# Shaping a nanobody against a DUF3168 domain-containing protein

The starting design is a nanobody lying across the strands of its target, a DUF3168 domain-containing protein from Hyphomicrobiales.

Target sequence: MRACSKSRPAKPYLVERHARKGGPIMTSAAAELQRAIHATLTGAEDVVRLLGGPHVHDMAPERARYPYVTIGRTSVYDWSTSDDAGTEHLVTLHAWSQARGKAECQAVLEAAGKALEGFSPDLEGHRVVGFFREFAEVNYDPEMQLQHGLMRFRALVEEQAETV

Starting nanobody: QVKLQESGGGLVQPGGSLRLSCASSVPGLPMEDVGWYRQAPGKQRELVAGIIERRTIVYADSVKGRFTISRDDAKNTVFLQMNSLTTEDTAVYYCNAVFLIDGEYLMYWGQGTQVTVSS

Backbone model:
Amino acid sequence: MRACSKSRPAKPYLVERHARKGGPIMTSAAAELQRAIHATLTGAEDVVRLLGGPHVHDMAPERARYPYVTIGRTSVYDWSTSDDAGTEHLVTLHAWSQARGKAECQAVLEAAGKALEGFSPDLEGHRVVGFFREFAEVNYDPEMQLQHGLMRFRALVEEQAETV
Amino acid sequence: QVKLQESGGGLVQPGGSLRLSCASSVPGLPMEDVGWYRQAPGKQRELVAGIIERRTIVYADSVKGRFTISRDDAKNTVFLQMNSLTTEDTAVYYCNAVFLIDGEYLMYWGQGTQVTVSS
């Protein structure tokens, strides 16, 4: 039996069903998710200590203090069915460090990953039903002359019955 | 709408090789991200290899040195060369790719291709 048809999600995860409500255009789950990730990272003591402050941004700051983290672009797949409404998101974090070696950047990624373990934020009109780290890597970026940490998460998001 | 089609799966003996392909249905639209994932029966789907933000290549530890991801931009196709296969590599392999369409990053899954490593 094949599970990879257009009418069914191609995901291995089971999610609780939620009816899609007709009405006004829903706010972007990606924007809510990014906001929740930002709040989690800036609220994590180990992350803030390693960054020397709450240096988590949605865009590279004009006057960067290193190290810092940015929450990168979000890529979306709509896996909604006639019975369930939901999306899947790829969210990428970038860490930037002026250190000669990789250790500072790796520590930042590790602390960020730990802060996001069990991530289950309260999103308006949305519920995160799965949140998984896919990879983490640190490489030197010769054009920027910085250590660059890259860490990706995959989020499964369901639409809730009523939004305000 | 974009569709992704995997091909190149099949039955192979341990120690053998296969080359998987993932082709996009939309010529001229580059893949911003692409990844090969696999799922064996009763297991979670896992990332095997990826090209992230058109540049950064990542591999799962279990396949490093045996698998190589590459792409042919002219054909808008990504490949997974799989060498030194073992029975633990038996799974359905899926392509997942991201495209920039009308100012949005949208991602799509292929339907999968079976790889079976068996004596």
């Amino acid at each position: 039996m094949r599970a990879c048809s257009k009418s069914r999600p191609a995901k291995p995860y089971l999610v609780e069903r939620h009816a899609r409500k007709g009405g006004p255009i829903m706010t972007s789950a990606a924007a809510e998710l990014q906001r929740a990730i930002h709040a989690t990272l800036t609220g994590a003591e180990d992350v803030v200590r390693l960054l020397g402050g709450p240096h988590v941004h949605d865009m590279a700051p004009e006057r960067a203090r290193y190290p810092y983290v940015t929450i990168g672009r979000t890529s979306v797949y709509d896996w909604s069915t006639s019975d369930d409404a939901g999306t899947e998101h790829l969210v990428t974090l970038h860490a930037w460090s002026q250190a000669r070696g990789k250790a500072e950047c790796q520590a930042v990624l590790e602390a960020a990953g730990k802060a996001l373990e069990g991530f289950s934020p309260d999103l308006e009109g949305h519920r995160v039903v799965g949140f998984f780290r896919e990879f983490a890597e640190v490489n030197y970026d010769p054009e920027m002359q910085l250590q660059h940490g890259l860490m990706r998460f995959r989020a499964l998001v369901e639409e809730q019955a009523e939004t305000v | 709408q974009v569709k992704l089609q995997e091909s190149g799966g099949g039955l192979v003996q341990p120690g053998g090789s296969l080359r998987l392909s993932c082709a996009s249905s939309v010529p001229g639209l580059p893949m911003e991200d692409v990844g090969w994932y696999r799922q064996a029966p009763g297991k979670q789907r896992e990332l095997v290899a990826g090209i992230i933000e058109r540049r950064t290549i990542v591999y799962a530890d279990s396949v490093k040195g045996r698998f190589t991801i590459s792409r042919d931009d002219a054909k808008n196709t990504v490949f997974l060369q799989m060498n030194s296969l073992t029975t633990e590599d038996t799974a359905v392999y899926y392509c997942n790719a991201v495209f920039l369409i009308d100012g949005e990053y949208l991602m799509y899954w292929g339907q999968g291709t079976q790889v079976t490593v068996s004596s």

Every structure and binding effect described here is computed, not measured. Numbering runs sequentially along each chain, and residues belong to the binder unless marked as the target's.

In CDR1, Glu32 and Asp33 form salt bridges with target Arg73, and Asp33 also reaches target Arg152. CDR2 covers target Phe135 and Leu150. In CDR3, Tyr105 and Met107 make backbone hydrogen bonds with target Val76, while framework Tyr37 and Trp109 rest against target Arg154. Each step changes the parent, the best design so far.

## Step 1

Problem: With p.Asp33Thr and p.Ile52Glu, is the complex more or less stable?

Solution: Far less stable, by prediction. Asp33's negative charge goes, and a carboxylate replaces the hydrophobic Ile52 against target Phe135, Leu150 and Arg152. No reliable pose emerges, and either change could be responsible.

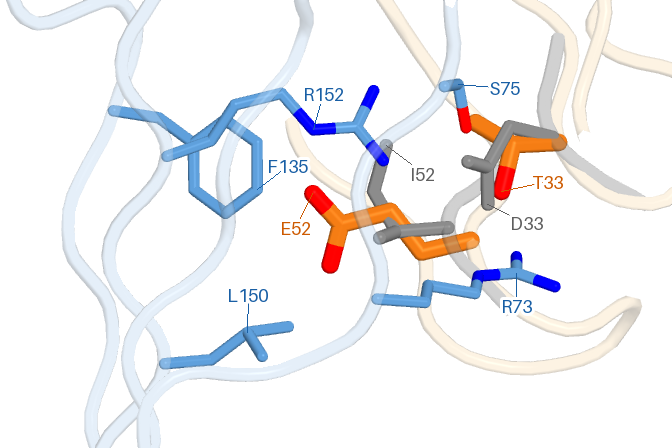
Changes p.Ile52Glu and p.Asp33Thr are overlaid on the parent's pose near target Arg73, Phe135 and Arg152, with old side chains gray, new ones orange and target residues blue. In every panel, a dashed line is a polar contact in that particular model; some don't hold up in repeat predictions, and the text doesn't count them.

## Step 2

Problem: Do p.Asn96Tyr and p.Tyr105Gly make a weaker binder?

Solution: Yes, predicted binding is much weaker. Tyr96 loses the asparagine's hydrogen bond to target Arg154, and Tyr37 also leaves that arginine. Gly105 keeps the backbone bond but has no ring to cover target Arg73 and Ser75.

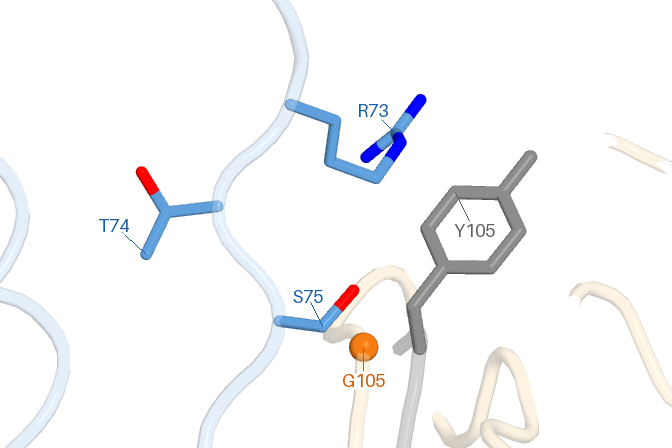
Change p.Tyr105Gly appears beside target Arg73, Thr74 and Ser75.

## Step 3

Problem: Can a variant with p.Glu32Tyr and p.Asn96Ser out-bind the parent?

Solution: No, it is predicted to fall far short. Neither new residue holds a steady contact, so their links to target Arg73 and Arg154 disappear. In the shifted pose Glu53 pairs with target Arg73, apparently without making up the loss.

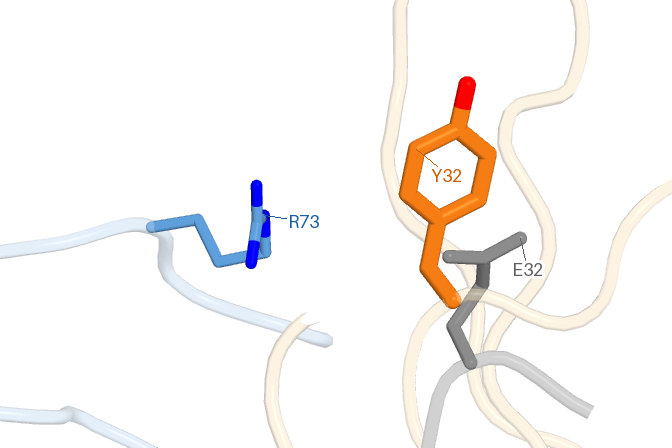
Change p.Glu32Tyr appears near target Arg73.

## Step 4

Problem: Are p.Asn96Val and p.Tyr105Phe likely to hurt the interaction?

Solution: Yes, the model has them hurting it badly. Phe105 keeps the backbone bond and still lies against target Arg73. Valine's side chain cannot hydrogen-bond, and target Arg154 again loses both position 96 and Tyr37, a plausible cause.

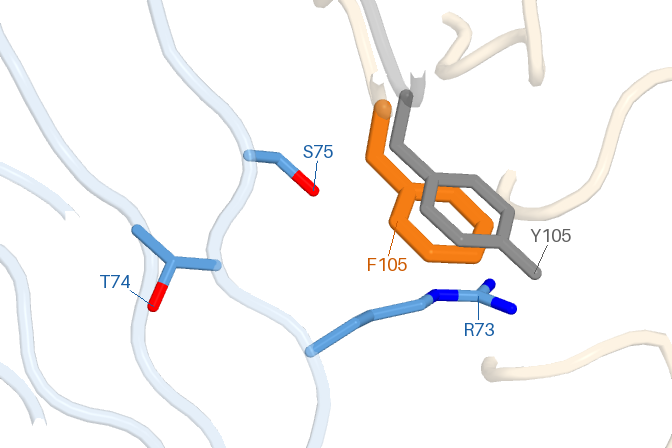
Change p.Tyr105Phe appears beside target Arg73 and Ser75, with the parent overlaid on the new pose.

## Step 5

Problem: Do p.Asp33Trp and p.Arg55Asn make the association less stable?

Solution: Yes, the computed association is far less stable. Both changes remove charges used in salt bridges, Asp33's with the two target arginines and Arg55's with target Asp141. The variant cannot be placed with confidence.

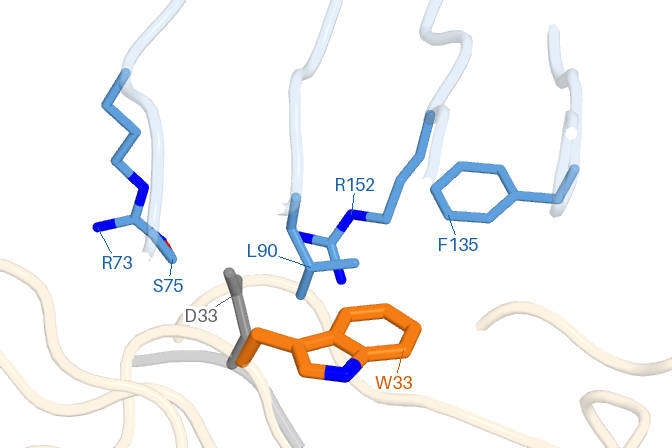
Change p.Asp33Trp is overlaid on the parent's pose near target Arg73 and Arg152.

## Step 6

Problem: Which binds more strongly, the parent or a variant with p.Asp33Tyr and p.Met107Tyr?

Solution: The parent, by a wide predicted margin. Its flexible Met107 fits against target Val76, Tyr77, Glu88, His89 and Leu90. A rigid ring may fit poorly there, but Asp33's charge also goes, and the new pose is uncertain.

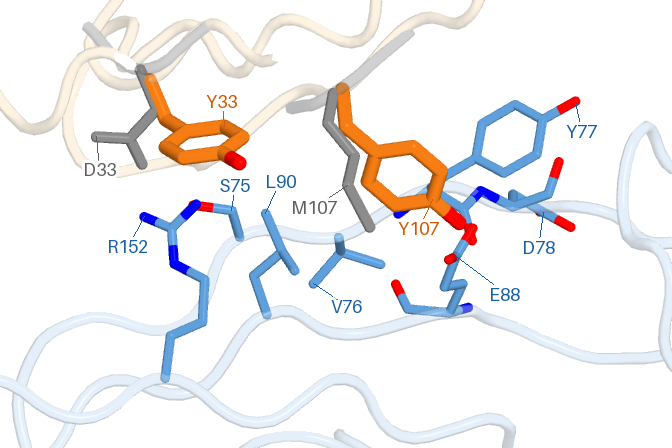
Changes p.Met107Tyr and p.Asp33Tyr are overlaid on the parent's pose near target Tyr77, Leu90 and Arg152.

## Step 7

Problem: Would p.Thr56Pro and p.Val58Ile leave the complex more or less stable?

Solution: Much less stable in the model. The original residues touch target Leu150 and Phe135, respectively. Proline may distort the CDR2 backbone, though no dependable pose is available to show it.

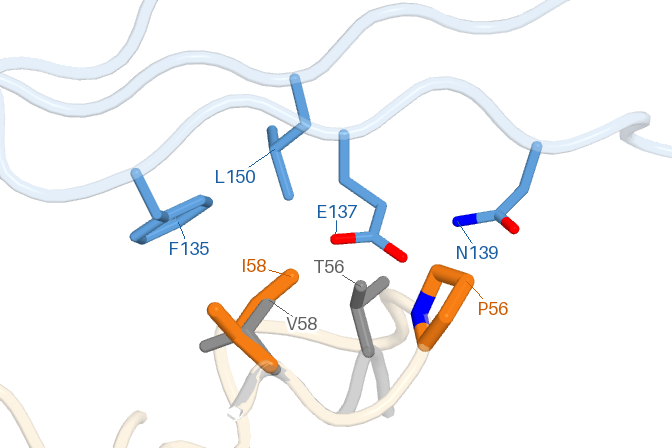
Changes p.Val58Ile and p.Thr56Pro are overlaid on the parent's pose near target Phe135 and Leu150.

## Step 8

Problem: Does p.Asn96Ser alone weaken the binder?

Solution: Yes, predicted binding is weaker. The hydrogen bond to target Arg154 goes, the pose moves, and Trp109 loses its bond to target Glu88. Like tyrosine and valine, serine seems unable to reproduce the asparagine amide's contact.

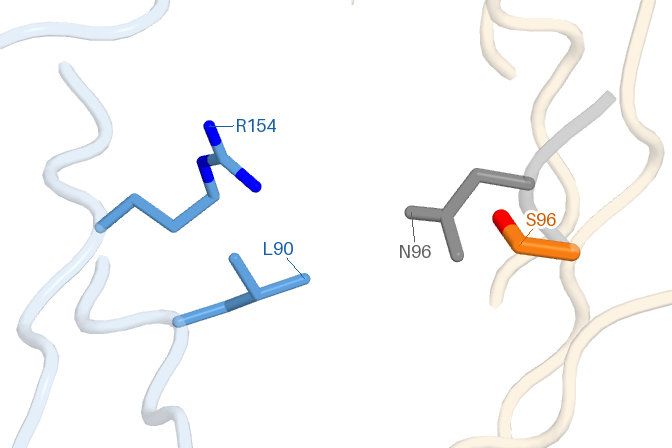
Change p.Asn96Ser appears near target Leu90 and Arg154.

## Step 9

Problem: Can p.Val98Tyr with p.Tyr105Ser beat the parent?

Solution: No, its computed binding falls short. Tyr98 loses valine's contact with target Ser75. Ser105 only grazes target residues 74 to 76 and lacks the backbone bond, suggesting a looser hold on that strand.

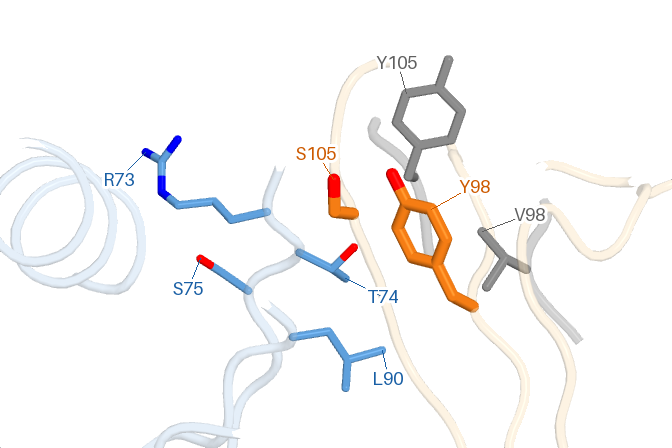
Changes p.Tyr105Ser and p.Val98Tyr appear near target Arg73, Ser75 and Leu90.

## Step 10

Problem: Is p.Asp33Asn likely to harm the interaction?

Solution: Yes, the predicted harm is large, and no trustworthy pose remains. Asparagine is nearly aspartate's size but neutral, so this parent probably depends on the negative charge facing target Arg73 and Arg152.

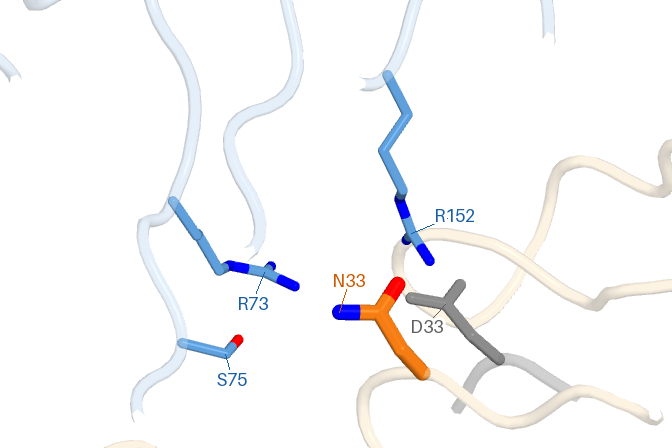
Change p.Asp33Asn appears near target Arg73, Ser75 and Arg152.

## Step 11

Problem: Do p.Arg55Thr and p.Leu106Val destabilize the association?

Solution: No, modelled stability is about the same, and the parent stays. Position 106 only brushes target Val76 either way. Thr55 gives up the salt bridge to target Asp141, which seems dispensable in this combination.

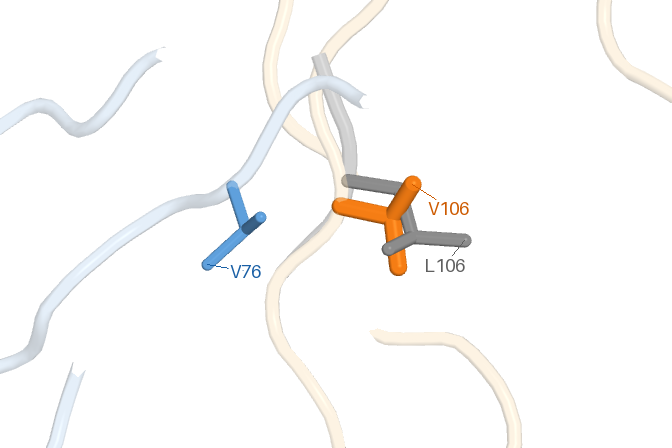
Change p.Leu106Val appears beside target Val76.

## Step 12

Problem: Rank p.Asp33Tyr with p.Met107Leu against the parent: which binds more strongly?

Solution: The parent is predicted to be far stronger. Leucine keeps position 107 hydrophobic, yet the variant finds no convincing pose. Losing Asp33 could suffice, so leucine's own effect is unknown.

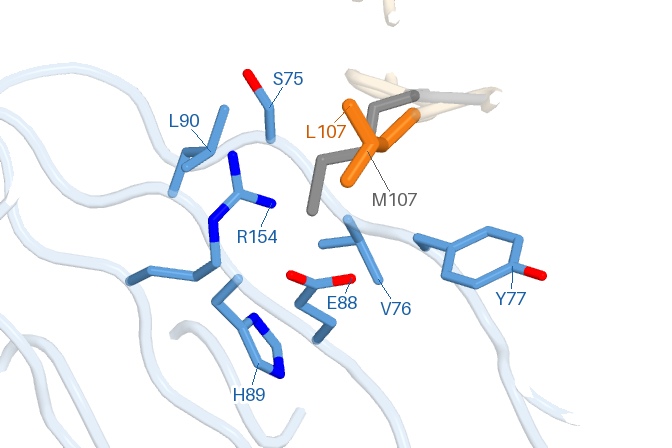
Change p.Met107Leu is overlaid on the parent's pose near target Val76, Tyr77 and Leu90.

## Step 13

Problem: If p.Asp33Met and p.Tyr105Asn go in, is the complex more or less stable?

Solution: Less stable, by prediction. Met33 makes no salt bridges and merely skims target Thr92 and Arg152. Asn105 keeps the backbone bond and touches target Ser75, but leaves target Arg73. The contacts do not explain why this costs less than the other Asp33 replacements.

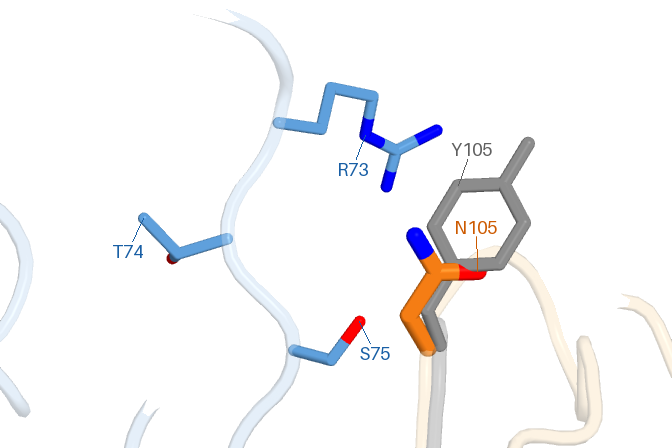
Change p.Tyr105Asn appears beside target Arg73, Thr74 and Ser75.

## Step 14

Problem: Does p.Thr56Phe make a weaker binder?

Solution: No, it makes a stronger predicted binder, which becomes the parent. Where threonine touches target Leu150, phenylalanine reaches target His94 and His148. The larger aromatic surface probably packs well against those rings. As the pose adjusts, Glu53 meets target Arg73, and Tyr37 stops packing against target Arg154.

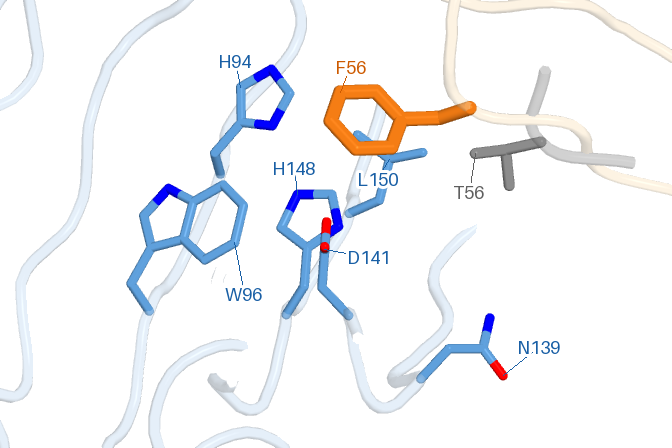
Change p.Thr56Phe appears among target His94, Trp96, His148 and Leu150.

## Step 15

Problem: Can a variant adding p.Val58Leu and p.Val98Ala out-bind this parent?

Solution: Yes, it is predicted to, and both changes carry forward. Leu58 keeps target Phe135 and adds target Leu150, while Ala98 retains only slight contact with target Ser75. Lys64 gains a salt bridge to target Glu137, although the like-charged Asp61 also comes close, and Asp33 loses its bridge to target Arg152. Fuller hydrophobic coverage may help, but neither change is tested alone.

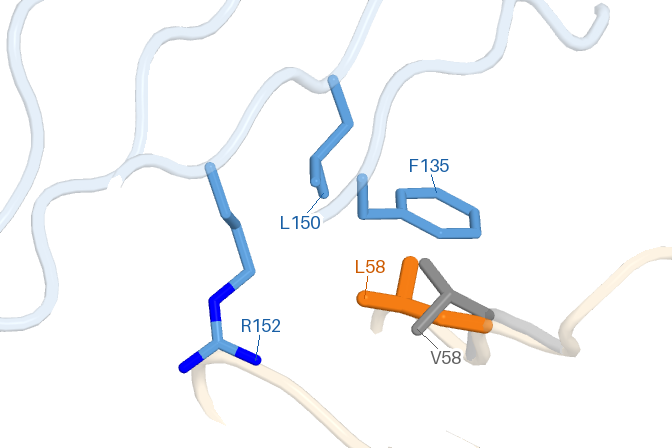
Change p.Val58Leu appears near target Phe135 and Leu150, with the parent overlaid on the new pose.

## Step 16

Problem: Are p.Arg55Thr and p.Tyr108Ala likely to hurt binding?

Solution: Yes, they are expected to, so the parent stays. Arg55 now bridges to both target Asp141 and Glu143, and threonine holds neither. Position 108 scarcely meets target Tyr77 either way. The second bridge may explain the contrast with step 11, though the accompanying change differs too.

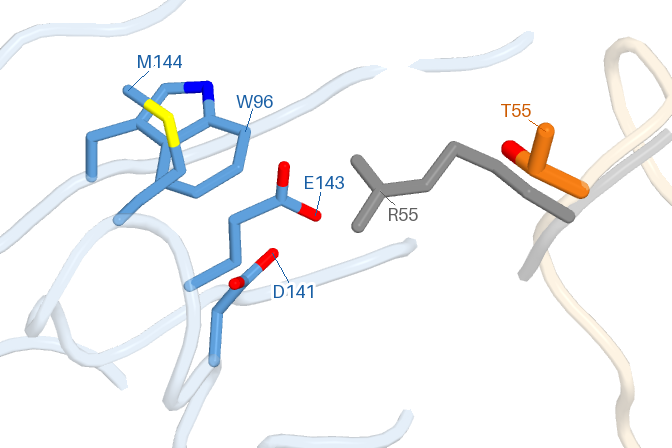
Change p.Arg55Thr appears near target Asp141 and Glu143.

## Step 17

Problem: Do p.Glu32Gly and p.Leu100Asn make the association less stable?

Solution: No, the predicted association is more stable, and both changes are kept. Asn100 hydrogen-bonds to target Arg73, where leucine has no lasting contact. That arginine loses its salt bridges with Glu32 and Asp33 and its contact with Glu53. The new polar partner may help, but the contacts alone do not explain the net gain.

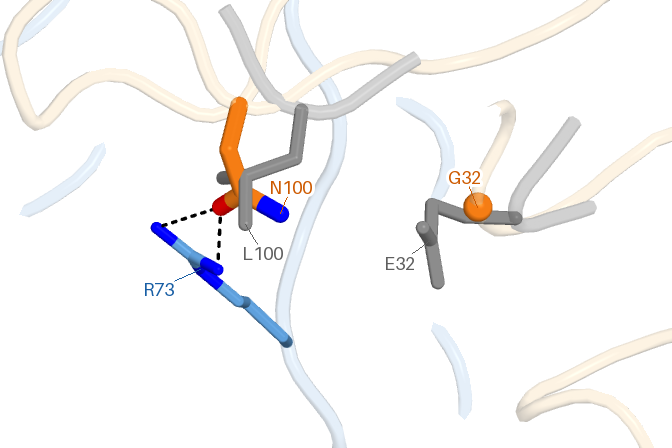
Changes p.Glu32Gly and p.Leu100Asn appear near target Arg73.

## What this target wants

The best design carries p.Glu32Gly, p.Thr56Phe, p.Val58Leu, p.Val98Ala and p.Leu100Asn. It has a confidently modelled interface and is predicted to bind far better than the start.

Final nanobody: QVKLQESGGGLVQPGGSLRLSCASSVPGLPMGDVGWYRQAPGKQRELVAGIIERRFILYADSVKGRFTISRDDAKNTVFLQMNSLTTEDTAVYYCNAAFNIDGEYLMYWGQGTQVTVSS

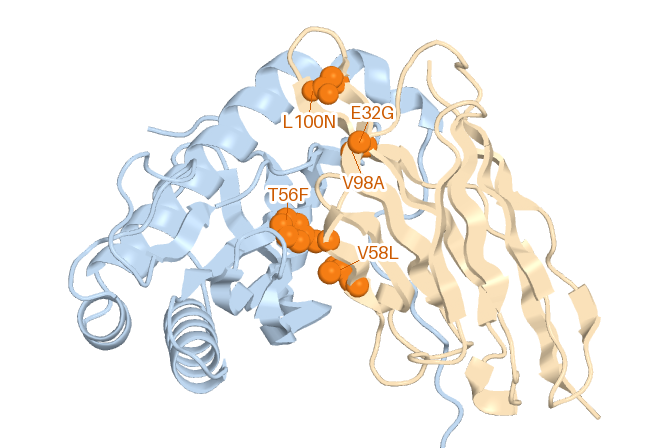
The final complex shows the target in pale blue and the binder in pale orange, with side chains that differ from the start as orange spheres.

The predictions favor hydrophobic coverage from CDR2: an aromatic ring at 56 against target His94, Trp96, His148 and Leu150, and leucine at 58 over target Phe135 and Leu150. Only Phe56 shows its benefit in isolation. They also favor keeping Tyr105 and Met107, which combine broad packing with backbone bonds to target Val76.

Around these sit polar partners: positive Arg55 for target Asp141 and Glu143, Lys64 for target Glu137, and the Asn100 amide for target Arg73. Tyr37, Glu53 and Trp109 hydrogen-bond to target Glu134, His94 and Glu88, respectively. Small residues at 32 and 98 are accepted alongside their partner changes.

The predictions disfavor replacing Asp33 or Asn96, although both are tested only in the starting design and their original contacts are absent from the final one. Proline at 56 and small residues at 105 also look unfavorable, on the evidence of paired changes only.